User: The target is a bacterial DUF4326 domain-containing protein, with this sequence: MTPQRIQRKRTKGWRMPPNTVSVTRPGKWGNPFTGVAAAANFKTWLAGNPVLNIHAGRPPSAEAIRAELAGKNLACWCKVGEPCHGDVLLEVANS
The starting binder is a nanobody, with this sequence: EVQLVESGGGLVQTGDSLRLSCAASGSDISDYAHAWFRQAPGKQRELVARVYDGGTTEYADFAKVRFTISRDTAKQTVYLQMSSLRPEDTAVYYCAVWDYEDDYWGQGTQVTVSS

Predicted complex (target, then binder):
């Protein structure tokens, strides 16, 4: 029973699996960074970075991440194997 | 396509209040996240406040006590209520909205706070 990062699909008929939270924009768990470095910026931001806070605001705490996301699959649009902020959240939520 | 029109900026004095408005057209604002950013001369554009599509709000530390973001879905308008304004709040204030694919920005409205 290991929480996983799940790729959301646009295909007709695709459904969100049970025990799964979407971490896409425009929800609170969406990545405030864009572009090719978006996942890396997200990771640096969560670890603390005053420059990134100017754009993205104060990051959520590890406690908040665990409280809402621990034990849940995290769904985003990123392909499996590609850098994704969802992988960062999954690691923090379950460690 | 989303279009944003900011209003409510101007010249005010230290201690004054001001409400900025961001009128959105072309979509239902309840489907988007919204934010106000500001940029002072020579500084990086910075987040002031945001509200997610679910209604949760977040504020920059400098804004937590003095500023309030809100939405009026009937008017399709996002507001920033600013109180106890200080000269360091002088900046161009930008309305931003985003969905899962795209970000949209207004042209900005100038707020100038004199001592």
């Amino acid at each position: 029973m290991t929480p996983q990062r799940i790729q959301r699909k646009r295909t007709k008929g695709w459904r969100m699996p049970p025990n799964t939270v979407s971490v896409t924009r425009p929800g609170k768990w969406g990545n405030p960074f864009t572009g090719v470095a978006a996942a890396a910026n997200f990771k640096t931001w969560l670890a603390g970075n005053p420059v990134l806070n100017i754009h993205a605001g104060r990051p959520p705490s590890a406690e908040a991440i665990r409280a809402e996301l621990a034990g849940k699959n995290l769904a985003c649009w990123c392909k499996v194997g590609e850098p994704c902020h969802g992988d960062v959240l999954l690691e923090v939520a379950n460690s | 396509e989303v279009q944003l029109v900011e209003s409510g900026g101007g010249l005010v004095q230290t201690g004054d209040s001001l409400r900025l408005s961001c009128a959105a057209s072309g979509s239902d604002i309840s489907d988007y996240a919204h934010a106000w950013f500001r940029q002072a001369p020579g500084k990086q554009r910075e987040l002031v406040a945001r509200v997610y599509d679910g209604g949760t709000t977040e504020y920059a530390d400098f804004a937590k006590v003095r500023f309030t973001i809100s939405r009026d879905t009937a008017k399709q308008t996002v507001y920033l209520q600013m109180s106890s304004l200080r000269p360091e709040d002088t900046a161009v204030y930008y309305c931003a909205v985003w969905d899962y694919e795209d970000d949209y920005w207004g042209q900005g409205t100038q707020v100038t706070v004199s001592s």
Where do they meet?

Reply: Every structure and binding outcome here is computed by a model, and none is measured. Numbering is sequential along each chain, with no antibody scheme. The nanobody's CDR loops meet the target's Arg25 to Lys28 loop, along with Arg10 and Trp77. Its framework and part of CDR2 meet the target's helical Ile54, His55 and Ala56 and the nearby Arg58.

User: The binder's Ala33, in CDR1, rests against the target's Pro26. Should A33W be avoided?

Reply: Yes, predicted binding drops sharply, and the model finds no reliable placement for the mutant. The indole ring probably needs far more room than the methyl group occupies.

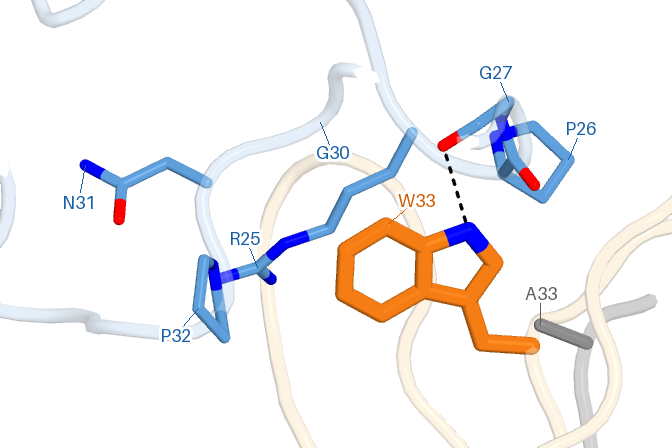
A33W in orange, with the old side chain in gray and target residues including Arg25, Pro26 and Gly27 in blue. Here and below, any dashes link polar atoms that lie close in one sampled model; some don't hold up in repeat predictions, and the text doesn't count them.

User: In CDR3, Trp98 lies against the target's Arg25 and Pro26. Does W98M bind more tightly or more loosely?

Reply: More tightly, the model predicts, making it the best design so far. Met98 keeps the Arg25 contact and gives up Pro26. Elsewhere, the binder's Lys64 is no longer close to the like-charged target Arg58. A slimmer, flexible side chain may let the interface settle more comfortably.

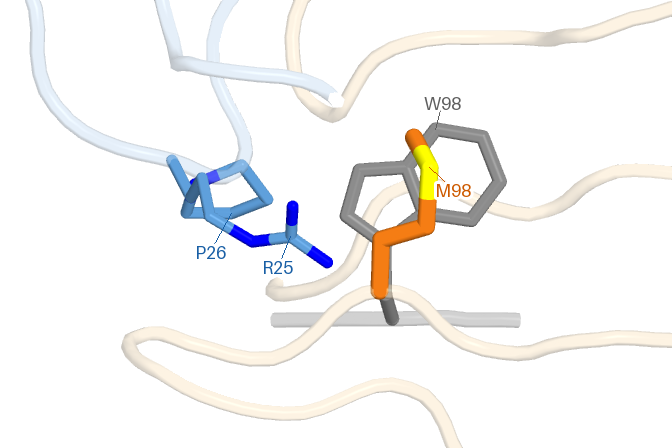
W98M beside the target's Arg25 and Pro26.

User: Keeping Met98, is D31S with Y100R likely to strengthen binding? Asp31 in CDR1 grazes the target's Pro26, and Tyr100 in CDR3 leans on its Trp77.

Reply: No, it probably weakens it greatly, and the modelled complex becomes uncertain. Arg100 would put positive charge near the target's Arg10 and Arg25, which could repel it, but the two mutations' effects can't be separated.

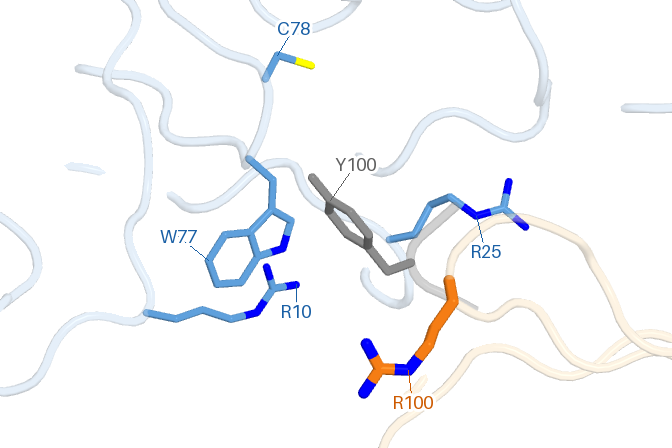
Y100R overlaid on the earlier pose, with the target's Arg10, Arg25 and Trp77.

User: Back at Ala33, next to the target's Pro26, would ordering A33Y give me a better binder?

Reply: No, a much worse one is predicted, with no dependable binding arrangement. Like tryptophan, tyrosine brings a rigid ring into what seems a tight space.

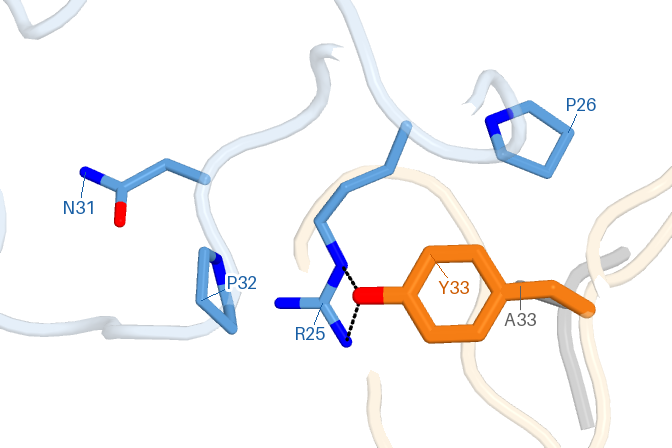
A33Y near the target's Arg25, Pro26 and Pro32.

User: A33V puts a smaller group at that same Pro26 contact. Is binding preserved, improved or reduced?

Reply: Greatly reduced in the prediction, again without a settled pose. Valine adds just two methyl groups, but it branches right beside the backbone. Even that much bulk appears to be too much here.

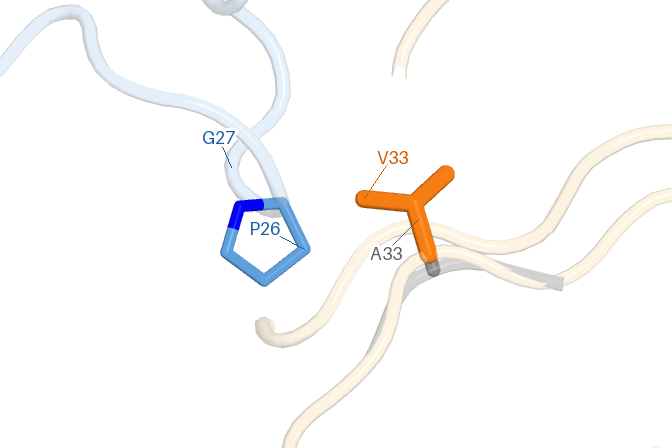
A33V overlaid on the earlier pose, beside the target's Pro26 and Gly27.

User: In the best design so far, Asp53 of CDR2 touches the target's Pro26, and their backbones share a hydrogen bond. What's the binding outcome of D53I?

Reply: A large predicted reduction, with no convincing complex. Isoleucine still has the backbone atoms for that bond, but aspartate often stabilizes tight turns, so the loop may lose the shape that presents them.

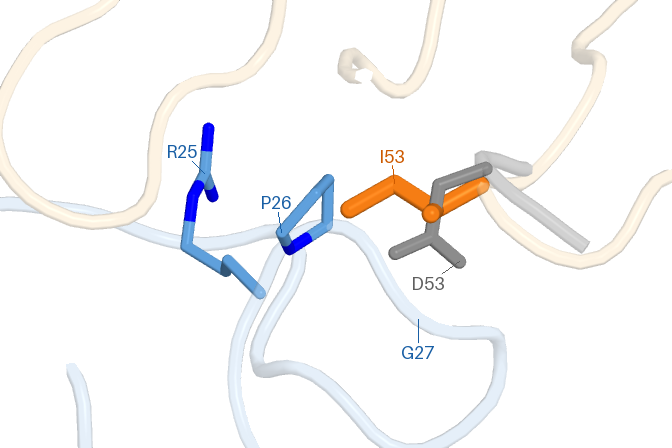
D53I overlaid on the earlier pose, near the target's Arg25, Pro26 and Gly27.

User: Should D53Y, at the same contact with the target's Pro26, be avoided?

Reply: Yes, computed binding falls steeply and the placement is unreliable. Aromatic rings often stack well on proline, yet two larger, uncharged replacements now fare poorly. That suggests aspartate's small size, charge or turn preference matters more than added hydrophobic surface.

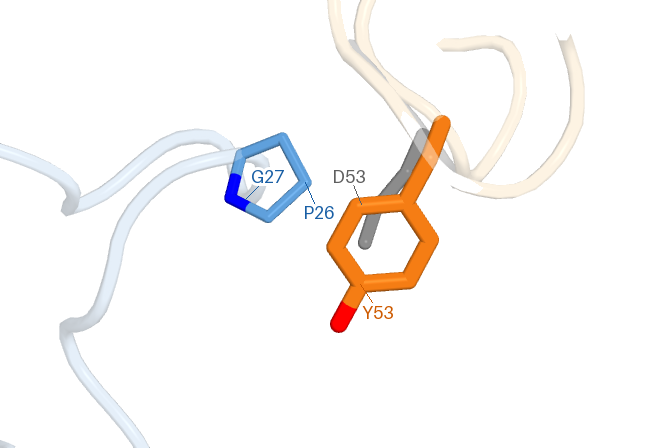
D53Y overlaid on the earlier pose, beside the target's Pro26 and Gly27.

User: Y100E replaces the ring resting on the target's Trp77 with an acid. Is binding tighter or looser than in the best design so far?

Reply: Much looser, by prediction. Glu100 touches the target's Pro26 and Trp77 and hydrogen-bonds to Trp77, while the binder's Glu101 regains a salt bridge to the target's Arg10 seen in the starting design. These contacts look favorable and don't explain the loss.

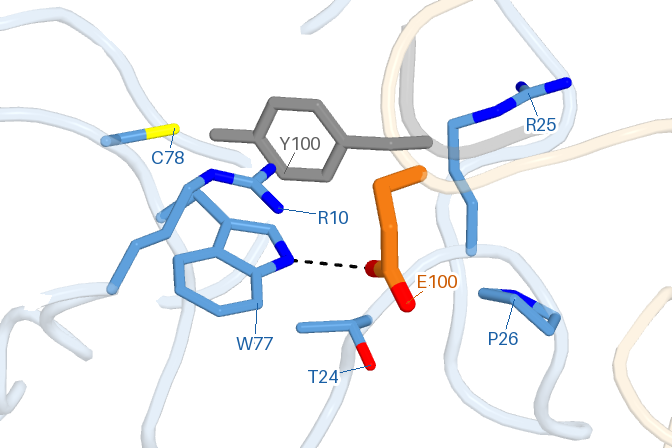
Y100E among the target's Arg10, Arg25, Pro26 and Trp77.

User: Tyr52 in CDR2 covers the target's Gly27 and Lys28. Is Y52D likely to strengthen binding?

Reply: No, it probably weakens it severely, and no trustworthy pose emerges. An acid near lysine sounds attractive, but a short aspartate presumably can't replace a flat ring lying over glycine's exposed backbone.

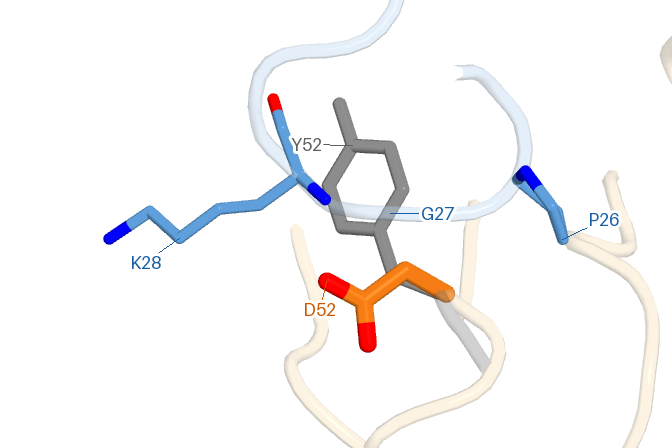
Y52D overlaid on the earlier pose, with the target's Pro26, Gly27 and Lys28.

User: Would ordering Y52Q, a longer, neutral replacement over the target's Gly27 and Lys28, give me a better binder?

Reply: No, the prediction is a far worse binder that the model can't place with confidence. Since a neutral residue fares poorly too, the missing ring is a likelier cause than aspartate's charge.

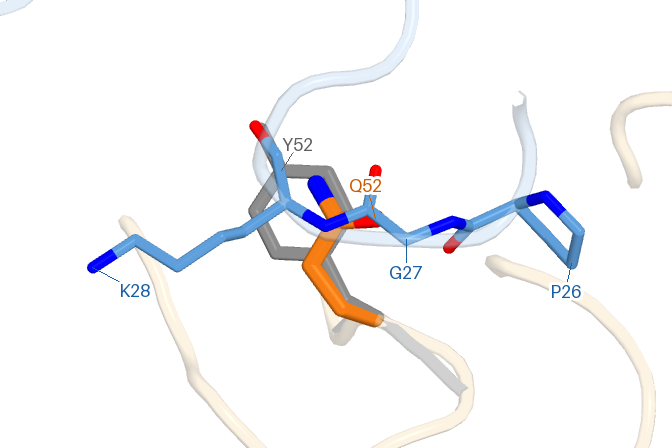
Y52Q overlaid on the earlier pose, facing the target's Gly27 and Lys28.

User: Ala33 meets the target's Pro26, and Tyr100 its Trp77. Is binding preserved, improved or reduced following A33P with Y100K?

Reply: Heavily reduced, according to the model, which leaves the complex unresolved. Proline removes a backbone NH and may distort CDR1, while lysine brings positive charge toward the target's arginines. Either or both could be responsible.

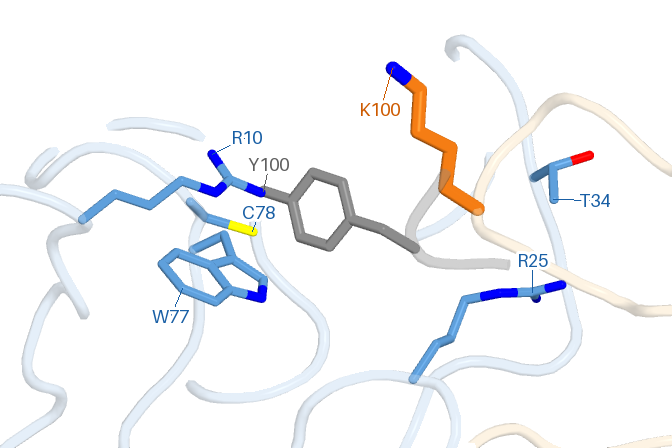
Y100K overlaid on the earlier pose, near the target's Arg10, Arg25 and Trp77.

User: Asp103 in CDR3 forms a salt bridge with the target's Arg25. What's the binding outcome of D103L?

Reply: A steep reduction is predicted, and the binder's position becomes doubtful. Leucine is roughly aspartate's shape but has no charge, so it likely leaves Arg25 without an important partner.

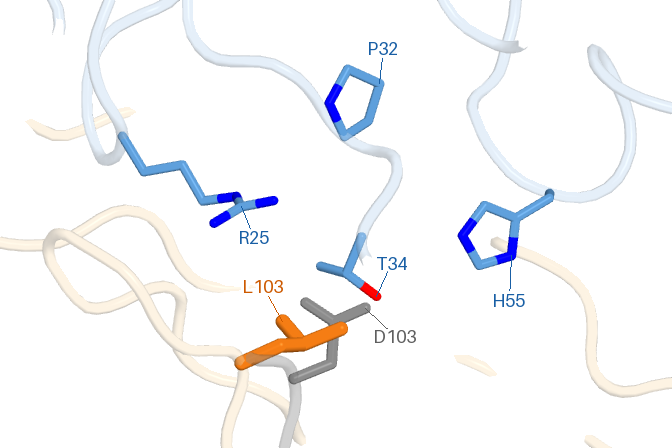
D103L near the target's Arg25, Pro32, Thr34 and His55.

User: Should D31N with A33Y be avoided? Asp31 only brushes the target's Pro26, while Ala33 sits against it.

Reply: Yes, expected binding drops a long way, with no reliable pose. A33Y does this alone, so its bulk is probably explanation enough. D31N doesn't rescue it, and its own effect remains unknown.

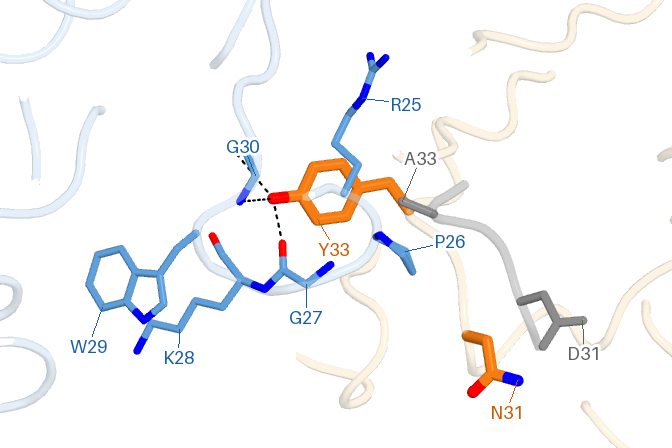
A33Y and D31N along the target's loop from Arg25 to Gly30.

User: Arg50 in CDR2 hydrogen-bonds to the backbone of the target's Ala56, and Asp103 pairs with its Arg25. Does R50L with D103W bind more tightly or more loosely?

Reply: Far more loosely in the model, with no credible arrangement. Neither new side chain can recreate the polar link it replaces. Losing Asp103 is already costly in D103L, so this mutant can't show how much Arg50 matters.

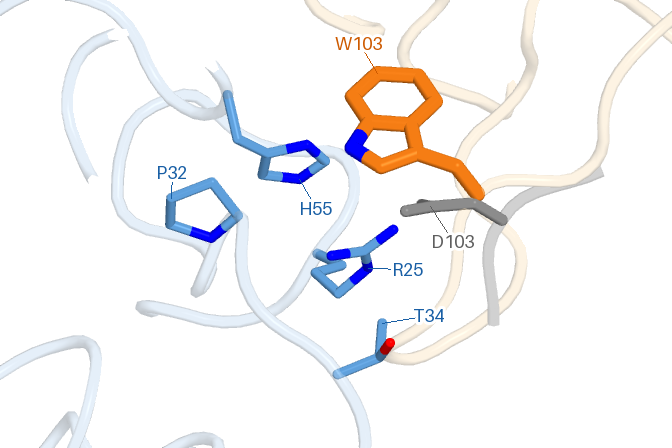
D103W overlaid on the earlier pose, near the target's Arg25, Pro32 and His55.

User: The binder's Glu58, in CDR2, has no consistent target contact, and Asp102 in CDR3 skims the target's Arg25 and Thr34. Is E58D with D102K likely to strengthen binding?

Reply: Yes, the model favors it, and both mutations join W98M in the best design so far. Asp58 still makes no lasting contact, and Lys102 only grazes the target's Arg25. The contacts don't explain the gain, and neither mutation can be credited alone.

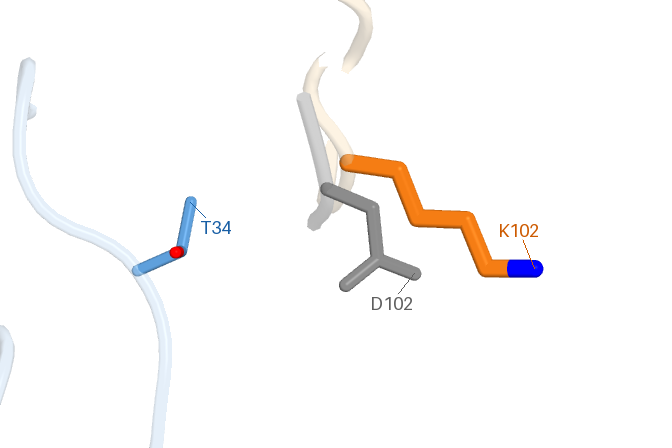
D102K with the target's Thr34.

User: In this new background, Tyr52 still covers the target's Gly27 and Lys28. Would ordering Y52D now give me a better binder?

Reply: No, it is again predicted to be much worse, with an uncertain pose. The changes elsewhere apparently can't make up for the ring.

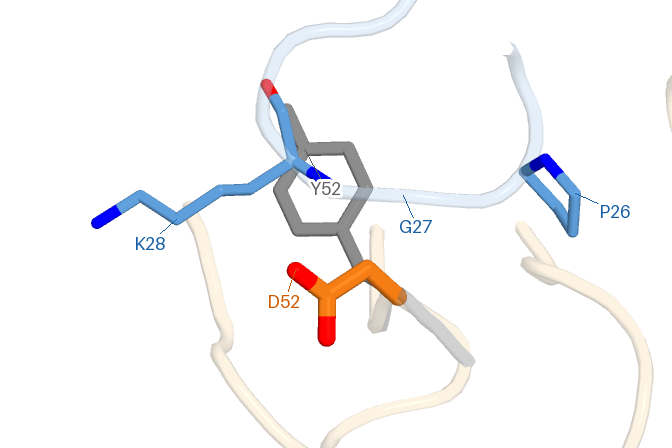
Y52D overlaid on the earlier pose, near the target's Gly27 and Lys28.

User: Lys102 makes only glancing contact with the target's Arg25. Is binding preserved, improved or reduced following K102Q?

Reply: Predicted binding is preserved, and the best design so far keeps lysine. Gln102 lightly touches the target's Arg25 and Thr34. Positive charge therefore seems unnecessary here; the earlier gain might come from removing Asp102, from E58D, or from both.

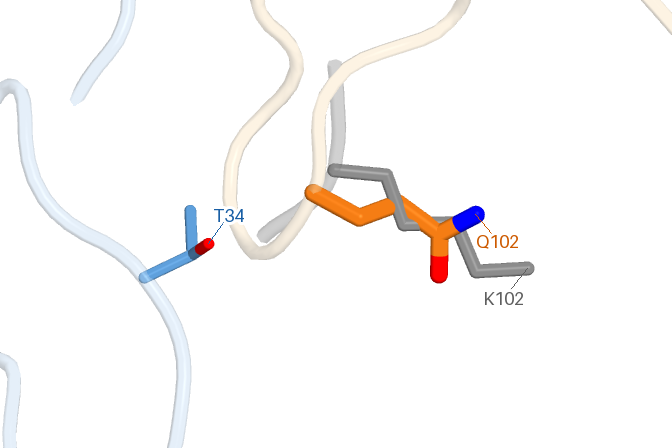
K102Q with the target's Thr34.

User: Tyr100 now only brushes the target's Arg25 and Trp77. What's the binding outcome of Y100D?

Reply: A predicted improvement, so Asp100 enters the best design so far. It sits against the target's Trp77 and hydrogen-bonds to it, and the binder's Lys102 gains a backbone hydrogen bond to the target's Arg25. Glu100 also bonds to Trp77 yet fares badly, so neither that bond nor negative charge is a sufficient explanation. The shorter acid may fit the loop better, though this mutant also carries E58D and D102K, which Y100E lacks.

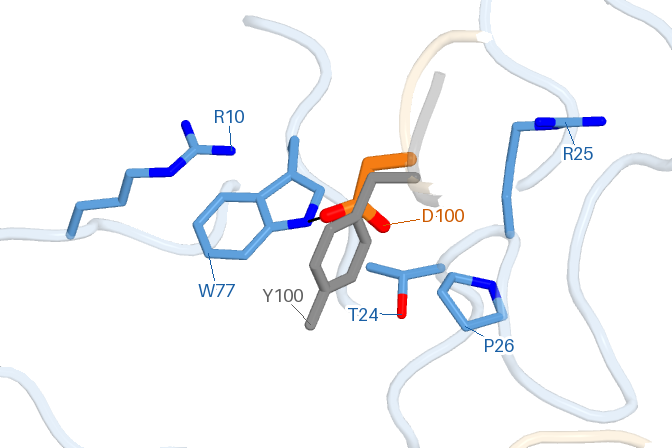
Y100D among the target's Arg10, Arg25, Pro26 and Trp77.

User: Should Y52P, at the contact with the target's Gly27 and Lys28, be avoided?

Reply: Yes, modelled binding falls drastically, and no pose is convincing. Proline's small ring can't offer tyrosine's broad, flat face, and it may also bend the CDR2 backbone.

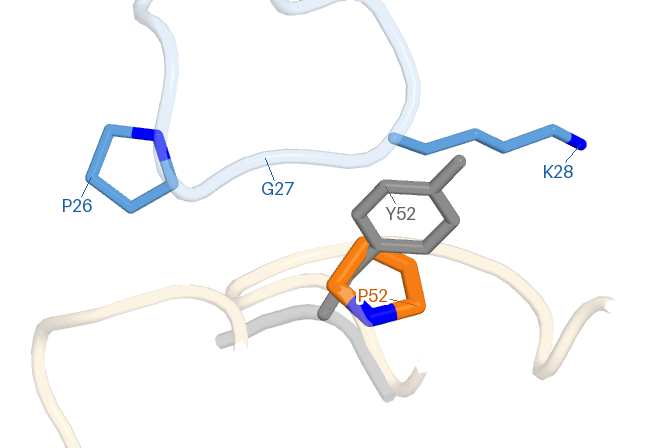
Y52P overlaid on the earlier pose, with the target's Pro26, Gly27 and Lys28.

User: Which design comes out best overall?

Reply: The one carrying E58D, W98M, Y100D and D102K. It is predicted to bind far better than the start, with a confidently modelled interface, and its sequence is: EVQLVESGGGLVQTGDSLRLSCAASGSDISDYAHAWFRQAPGKQRELVARVYDGGTTDYADFAKVRFTISRDTAKQTVYLQMSSLRPEDTAVYYCAVMDDEKDYWGQGTQVTVSS

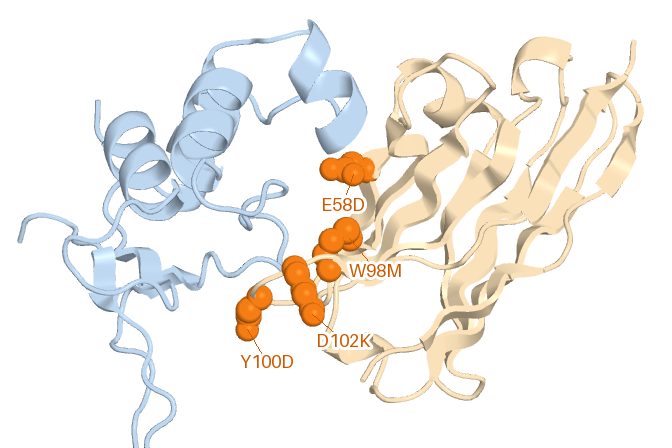
The whole final complex, with the target in pale blue, the binder in pale orange and the changed side chains as orange spheres.

User: What does this target want from a binder?

Reply: The predictions favor a close fit around the target's Arg25 to Lys28 loop. On the binder, that means a tiny Ala33 against Pro26, a compact Asp53 with its backbone bond to Pro26, and the flat ring of Tyr52 over Gly27 and Lys28. They favor an acidic Asp103 for the target's Arg25, which also hydrogen-bonds with the backbone at binder positions 99 and 102. Flexible methionine is preferred to tryptophan at 98, and a short aspartate at 100 suits the target's Trp77, at least alongside Asp58 and Lys102. Position 102 accepts lysine or glutamine.

A second patch persists from start to finish: the binder's Phe37, Gln44, Glu46, Leu47 and Arg50 hold the target's Ile54 to Ala56, and its Asp61 pairs with the target's Arg58. None of these is mutated alone, so their individual weight is unknown.

The predictions argue against anything larger than alanine at 33, losing the aromatic ring at 52, and hydrophobic replacements at 53 or 103. Glutamate at 100 also fares poorly, as do arginine and lysine there, though those two appear only alongside other mutations.